Q: The target is the Acb2/Tad1 hairpin domain-containing protein from Tegunavirus: MIEDIKGYKPHTDQKIETVNRIKSLEVELDKLFTEIETELVNEWSIIHAMDESPEADAAFDDNSERYRQVATAKERLKEASMWACRAVFRPTESY

The starting nanobody, numbered sequentially, is: QVQLVESGGGLVQAGGSLTLSCVASGRTDSLTIMGWFRQAPGKEREFVAAIAMYSDITNYADSVKGRFTISRDDAKNTVYLQMNSLKPEETAVYYCAASFGGKRRPKRYYQYYWGQGTQVTVSS

A: Every structure and binding effect discussed here is computed, not measured.

Q: Could arginine in place of the binder's Ile57, with threonine in place of Asn59, boost predicted affinity?

A: No, it likely reduces binding, so the parent sequence stays. In CDR2, Arg57 hydrogen-bonds to target Thr38 but gives up packing against Glu37 and Val41. Thr59 loses asparagine's hydrogen bonds to target Asn42 and Ser45. Either loss could matter.

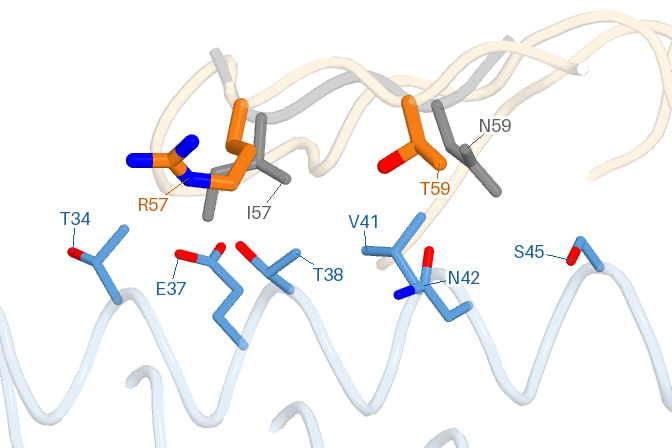
Arg57 and Asn59's replacement, threonine, appear in orange, the old side chains in gray, and target residues including Thr38 and Asn42 in blue. In every panel, a dashed line is a polar contact in that particular model; a bond that most other predictions lack is treated as absent in the text.

Q: With serine in place of Arg104 and proline in place of Tyr110, is predicted binding tighter or looser?

A: Neither; it is modelled as about equal, and the changes are dropped. Neither CDR3 position holds steady contact with the target, before or after.

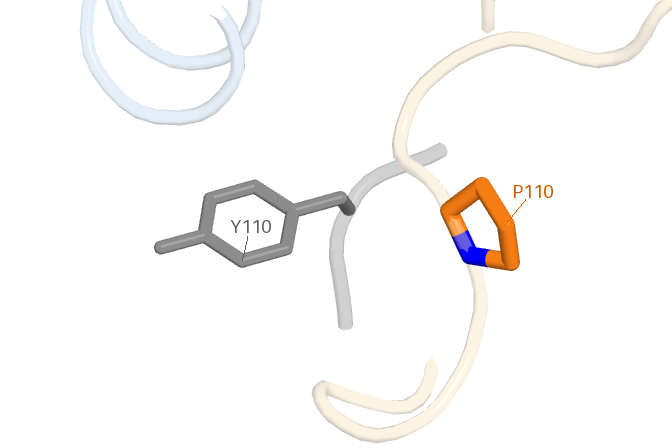
Proline replaces Tyr110, with the old binder overlaid on the new pose.

Q: True or false: histidine in place of Ile33, asparagine in place of Ile57 and arginine in place of Gly102 would favor predicted binding.

A: False; they are predicted to disfavor it strongly. No reliable complex emerges. Both isoleucines cover target Val41, and Ile33 also meets target Trp44, so polar replacements may suit this hydrophobic patch poorly.

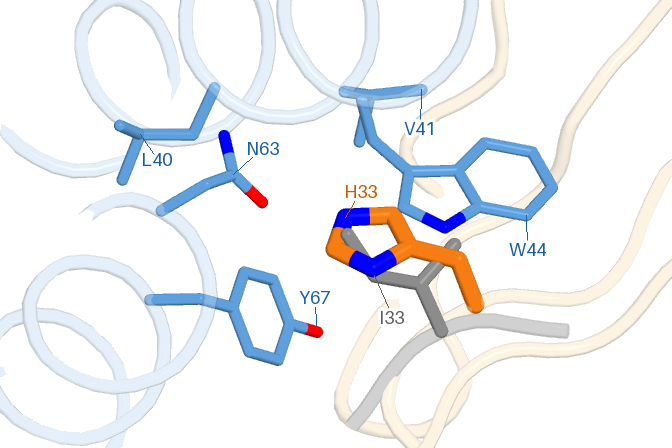
Histidine replaces Ile33 near target Val41, Trp44 and Tyr67.

Q: Could tyrosine in place of Ser55, with threonine in place of Ala98, raise predicted affinity?

A: No, it likely lowers it. Tyr55 reaches target Ala71, Lys74 and Glu75, and Thr98's backbone bonds to target His48. Serine's hydrogen bond to target Glu37 disappears, however, perhaps outweighing those gains.

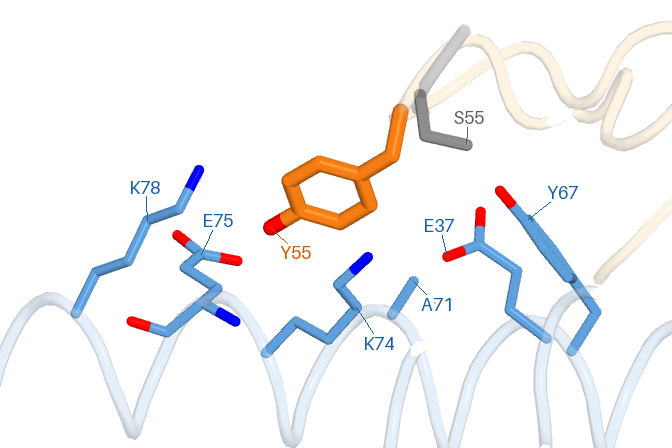
Tyrosine replaces Ser55 near target Glu37, Ala71 and Lys74.

Q: Does tyrosine in place of Gly102, with arginine in place of Lys103, tighten or loosen modelled binding?

A: It is predicted to tighten it, making this the parent sequence. Tyr102 finds no steady partner, and Arg103, like lysine, only grazes target Arg68. The benefit may be indirect: binder Ile33 gains target Tyr67, and framework Arg45 hydrogen-bonds to the target backbone at His48 and Met50.

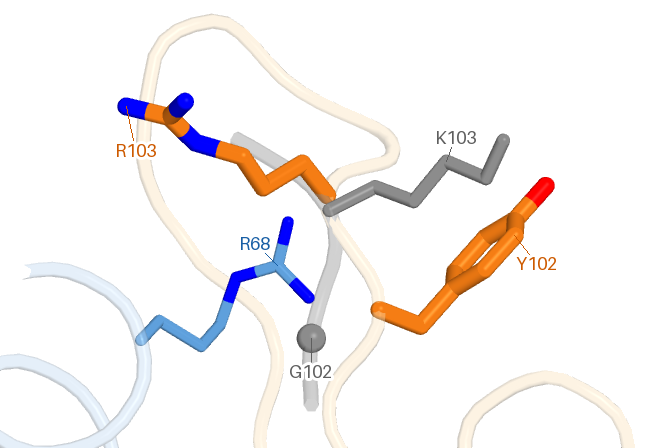
Tyr102 and Arg103 appear near target Arg68, with the old binder overlaid on the new pose.

Q: True or false: valine in place of Ile57 and arginine in place of Ser99 would favor computed binding.

A: False; they likely disfavor it. Val57 trades target Thr34 for Val41. Arg99 hydrogen-bonds to target Asn63 and Ser64 instead of Trp44, and the newly gained contacts of binder Ile33 and Arg45 vanish, suggesting that arginine is too bulky here.

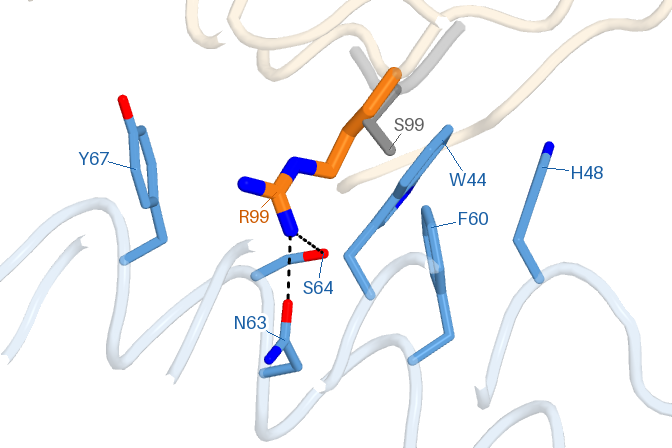
Arginine replaces Ser99 near target Trp44, Asn63 and Ser64.

Q: Could glutamine in place of Asn59, with leucine in place of Tyr112, boost predicted affinity?

A: Yes, it likely does, and both carry forward. Gln59 still rests against target Asn42, though without asparagine's hydrogen bonds. Leu112 keeps target His48 and Phe60 and adds Trp44, so a compact hydrophobic side chain may fit this aromatic cluster better.

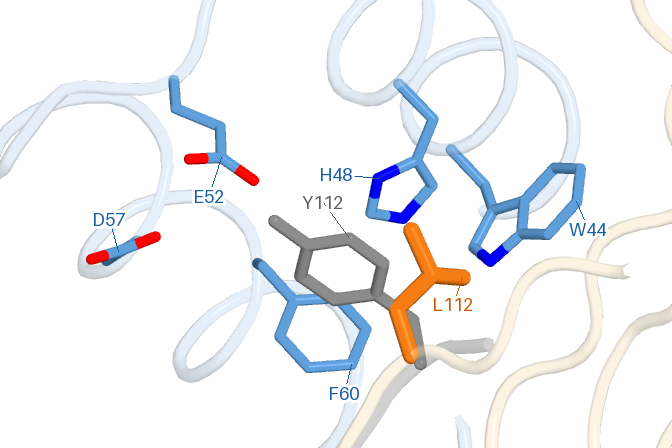
Leucine replaces Tyr112 near target Trp44, His48 and Phe60.

Q: With lysine in place of Tyr54, glycine in place of Arg108 and isoleucine in place of Leu112, is predicted binding tighter or looser?

A: Tighter, by prediction, and all three are kept. Lys54 abandons tyrosine's contacts with target Ala71, Lys74 and Glu75, while Ile112 retains leucine's partners. Gly108 removes a positive charge beside target Arg68, possibly easing repulsion, although binder Arg103 now sits near that residue.

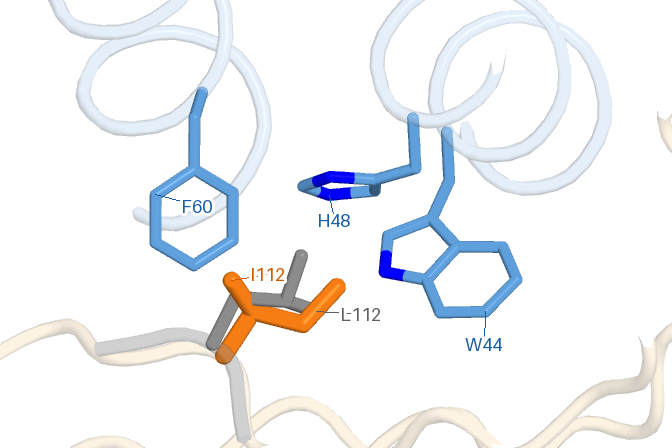
Isoleucine replaces Leu112 beside target Trp44, His48 and Phe60.

Q: True or false: proline in place of Asp56 and valine in place of Ile57 would favor modelled binding.

A: True, as predicted here, and this variant becomes the parent sequence. Val57 again trades target Thr34 for Val41, keeping Glu37 and Thr38. Position 56 has no steady contact either way; proline may stiffen CDR2, but the two contributions cannot be separated.

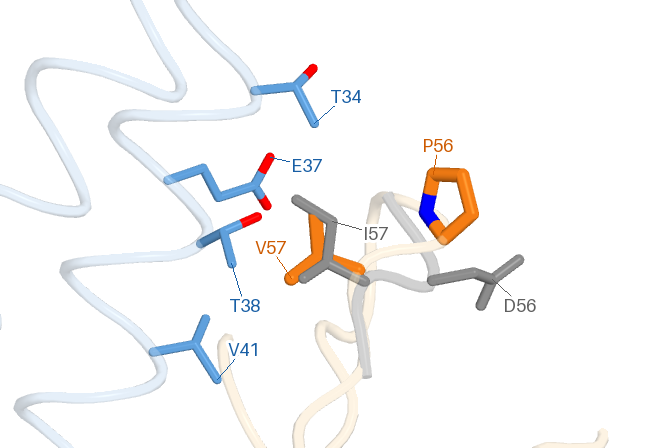
Pro56 and Val57 are shown with target Thr34, Glu37, Thr38 and Val41.

Q: Could isoleucine in place of both Thr32 and Gly35, with glutamine in place of Tyr110, improve predicted affinity?

A: No, it likely falls sharply, with no dependable pose. In the parent sequence, Tyr110 now lies against target Phe60, Ser64 and Glu65 and hydrogen-bonds to Glu65 and Arg68. Losing that ring could hurt, as could added bulk beside target Tyr67 and Trp44.

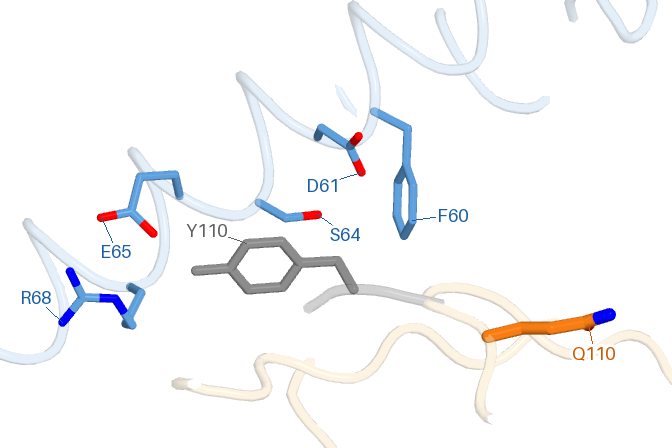
Glutamine replaces Tyr110, overlaid on the earlier pose near target Phe60, Glu65 and Arg68.

Q: Does asparagine in place of Gln59, with proline in place of Tyr110, tighten or loosen computed binding?

A: It likely loosens it. Asn59 recovers its hydrogen bonds to target Asn42 and Ser45, but Pro110 loses all of tyrosine's contacts. Proline was probably tolerated earlier because Tyr110 was not yet engaged.

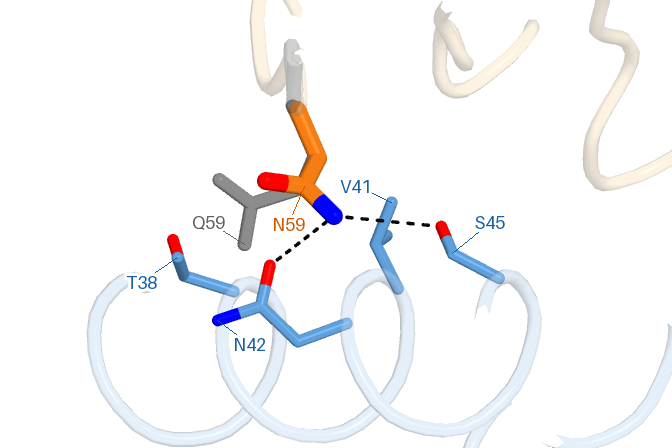
Asparagine replaces Gln59 near target Asn42 and Ser45.

Q: True or false: tryptophan in place of both Met34 and Ala97, with valine in place of Ala50, would favor predicted binding.

A: False; expected binding is far weaker, and the binder has no convincing placement. Both alanines sit against target Trp44, which binder Met34 skims, so larger side chains probably crowd it.

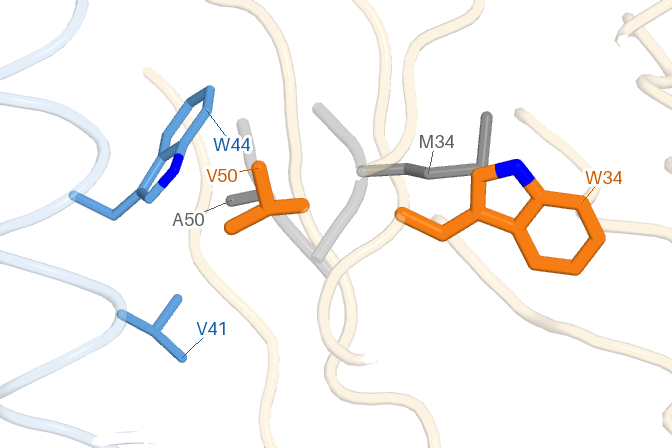
Val50 and Trp34 are shown with target Val41 and Trp44.

Q: Could arginine in place of Ser99, with proline in place of Tyr110, boost modelled affinity?

A: No, it likely reduces it greatly. Arg99 loses the hydrogen bond to target Trp44, Pro110 disengages, and the binder shifts. New salt bridges from binder Arg105 to target Asp57 and Asp61 apparently cannot compensate.

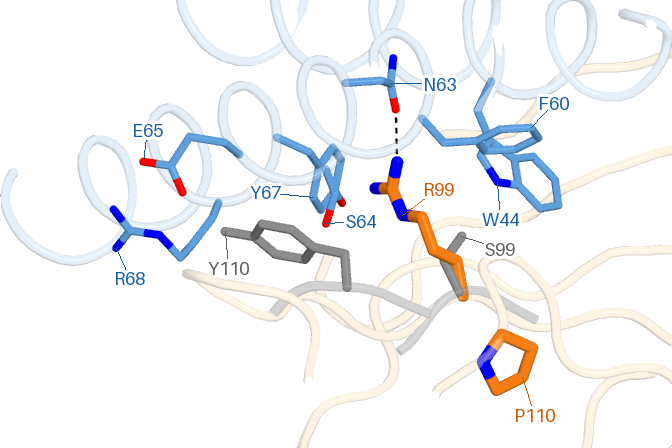
Arg99 and Pro110 are shown with target Trp44, Asn63 and Glu65.

Q: With isoleucine in place of Ser99 and glutamine in place of Arg103, is predicted binding tighter or looser?

A: Much looser, by prediction, with no trustworthy pose. Gln103 should relieve repulsion from target Arg68, so suspicion falls on Ile99, which lacks the hydroxyl for bonding to target Trp44.

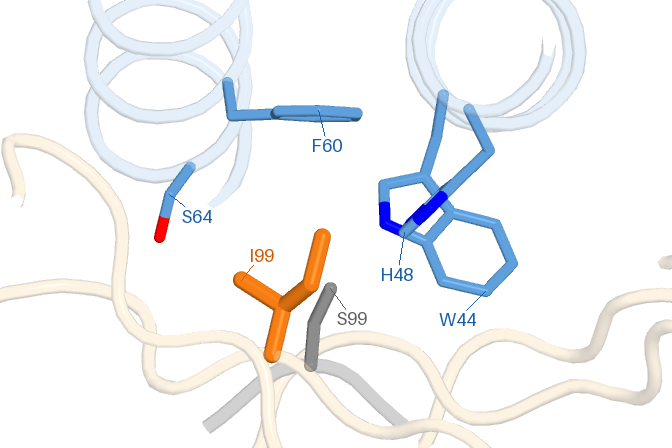
Isoleucine replaces Ser99 near target Trp44 and Phe60.

Q: True or false: glycine in place of Ala97 and asparagine in place of Gly108 would favor computed binding.

A: False; a large loss is predicted. Without alanine's methyl group, position 97 scarcely reaches target Trp44, and binder Ile112 loses that ring too. Position 108 contributes little contact either way, though glycine's flexibility might matter.

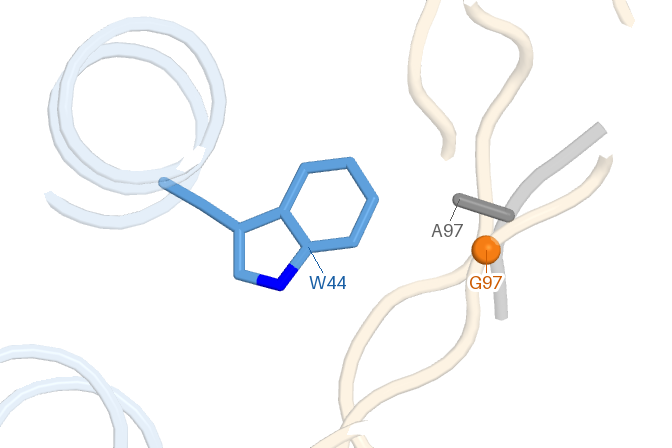
Glycine replaces Ala97 beside target Trp44.

Q: Could tyrosine in place of both Ile33 and Gln111 raise predicted affinity?

A: No, it likely drops steeply, leaving no reliable complex. Ile33 fits among target Val41, Trp44 and Tyr67, where a ring may be too large. Gln111 only brushes target Phe60, so its role is unclear.

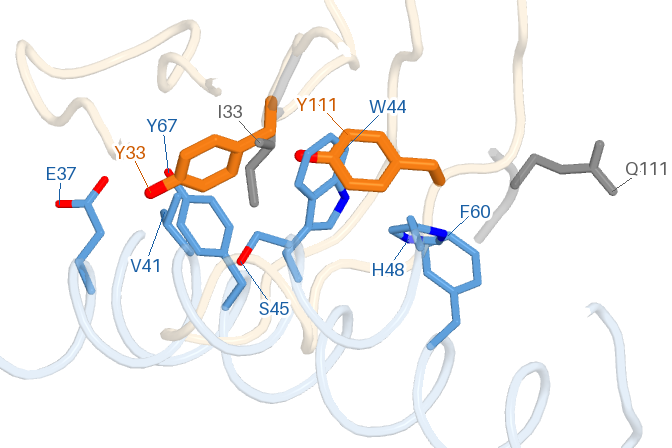
Tyr33 and Tyr111 are overlaid on the earlier pose near target Val41, Trp44 and Phe60.

Q: Does lysine in place of Ser55, with tyrosine in place of Ile112, tighten or loosen modelled binding?

A: It likely loosens it greatly, and the pose is uncertain. Lysine may not reproduce serine's short hydrogen bond to target Glu37 despite its complementary charge, and tyrosine may fit less snugly against target Trp44.

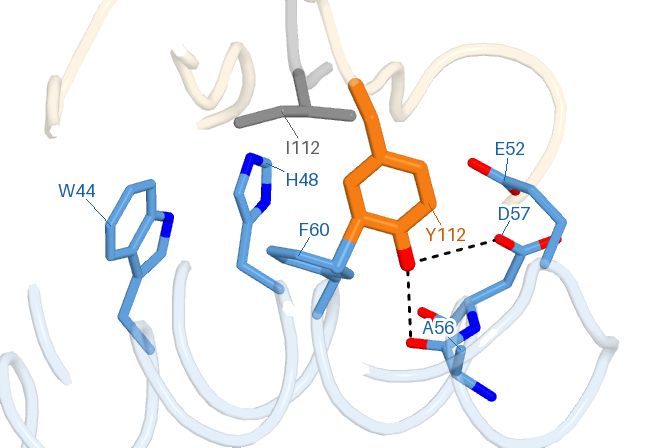
Tyrosine replaces Ile112 near target Trp44, His48 and Phe60.

Q: True or false: aspartate in place of Thr32, asparagine in place of Gln59 and proline in place of Tyr110 would favor predicted binding.

A: False; they likely disfavor it. Asp32 keeps contact with target Tyr67 and Asn59 regains its hydrogen bonds, but Tyr110's network again disappears, which plausibly explains the decline.

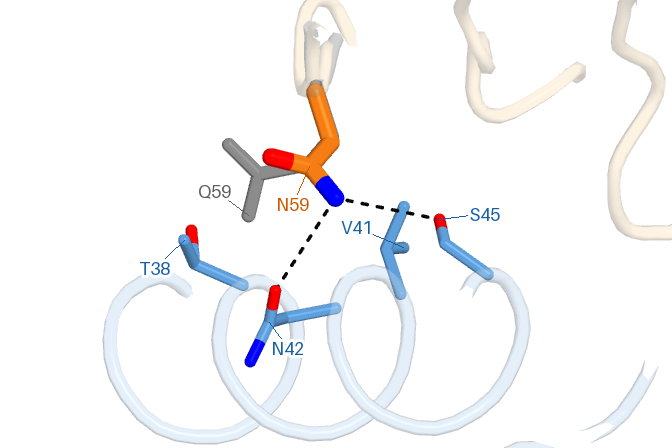
Asparagine replaces Gln59 beside target Val41, Asn42 and Ser45.

Q: Which design comes out best overall?

A: The variant that adds Pro56 and Val57 to the retained Lys54, Gln59, Tyr102, Arg103, Gly108 and Ile112. It is predicted to bind far better than the start: QVQLVESGGGLVQAGGSLTLSCVASGRTDSLTIMGWFRQAPGKEREFVAAIAMKSPVTQYADSVKGRFTISRDDAKNTVYLQMNSLKPEETAVYYCAASFGYRRRPKGYYQIYWGQGTQVTVSS

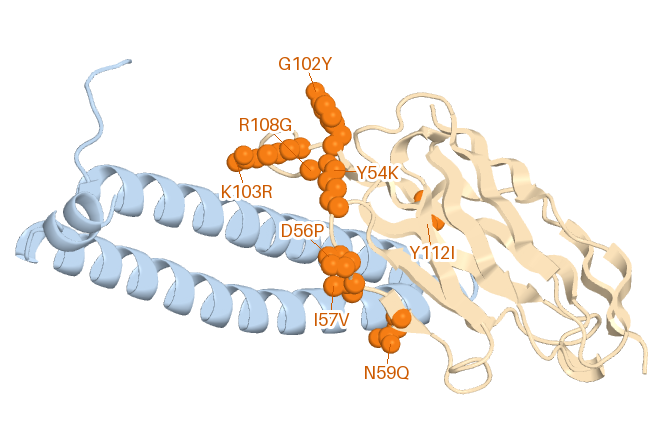
The final complex shows the target in pale blue, the binder in pale orange and changed side chains as orange spheres.

Q: What does this target want from a binder?

A: The predictions favor a close fit around target Trp44: branched hydrophobic Ile33 and Ile112, small Ala50 and Ala97, and hydrogen-bonding Ser99. Framework Phe37, Arg45, Phe47 and Trp114 cover the adjoining target surface from Ser45 to Met50. In CDR2, they favor Ser55 bonding to target Glu37 and an aliphatic residue at 57; in CDR3, Tyr110 reaching target Glu65 and Arg68.

They disfavor variants that add bulk around target Trp44, trim Ala97, replace Ser99 or remove an engaged Tyr110, even when new polar contacts appear. Because the changes come in groups, each single-position preference remains an inference.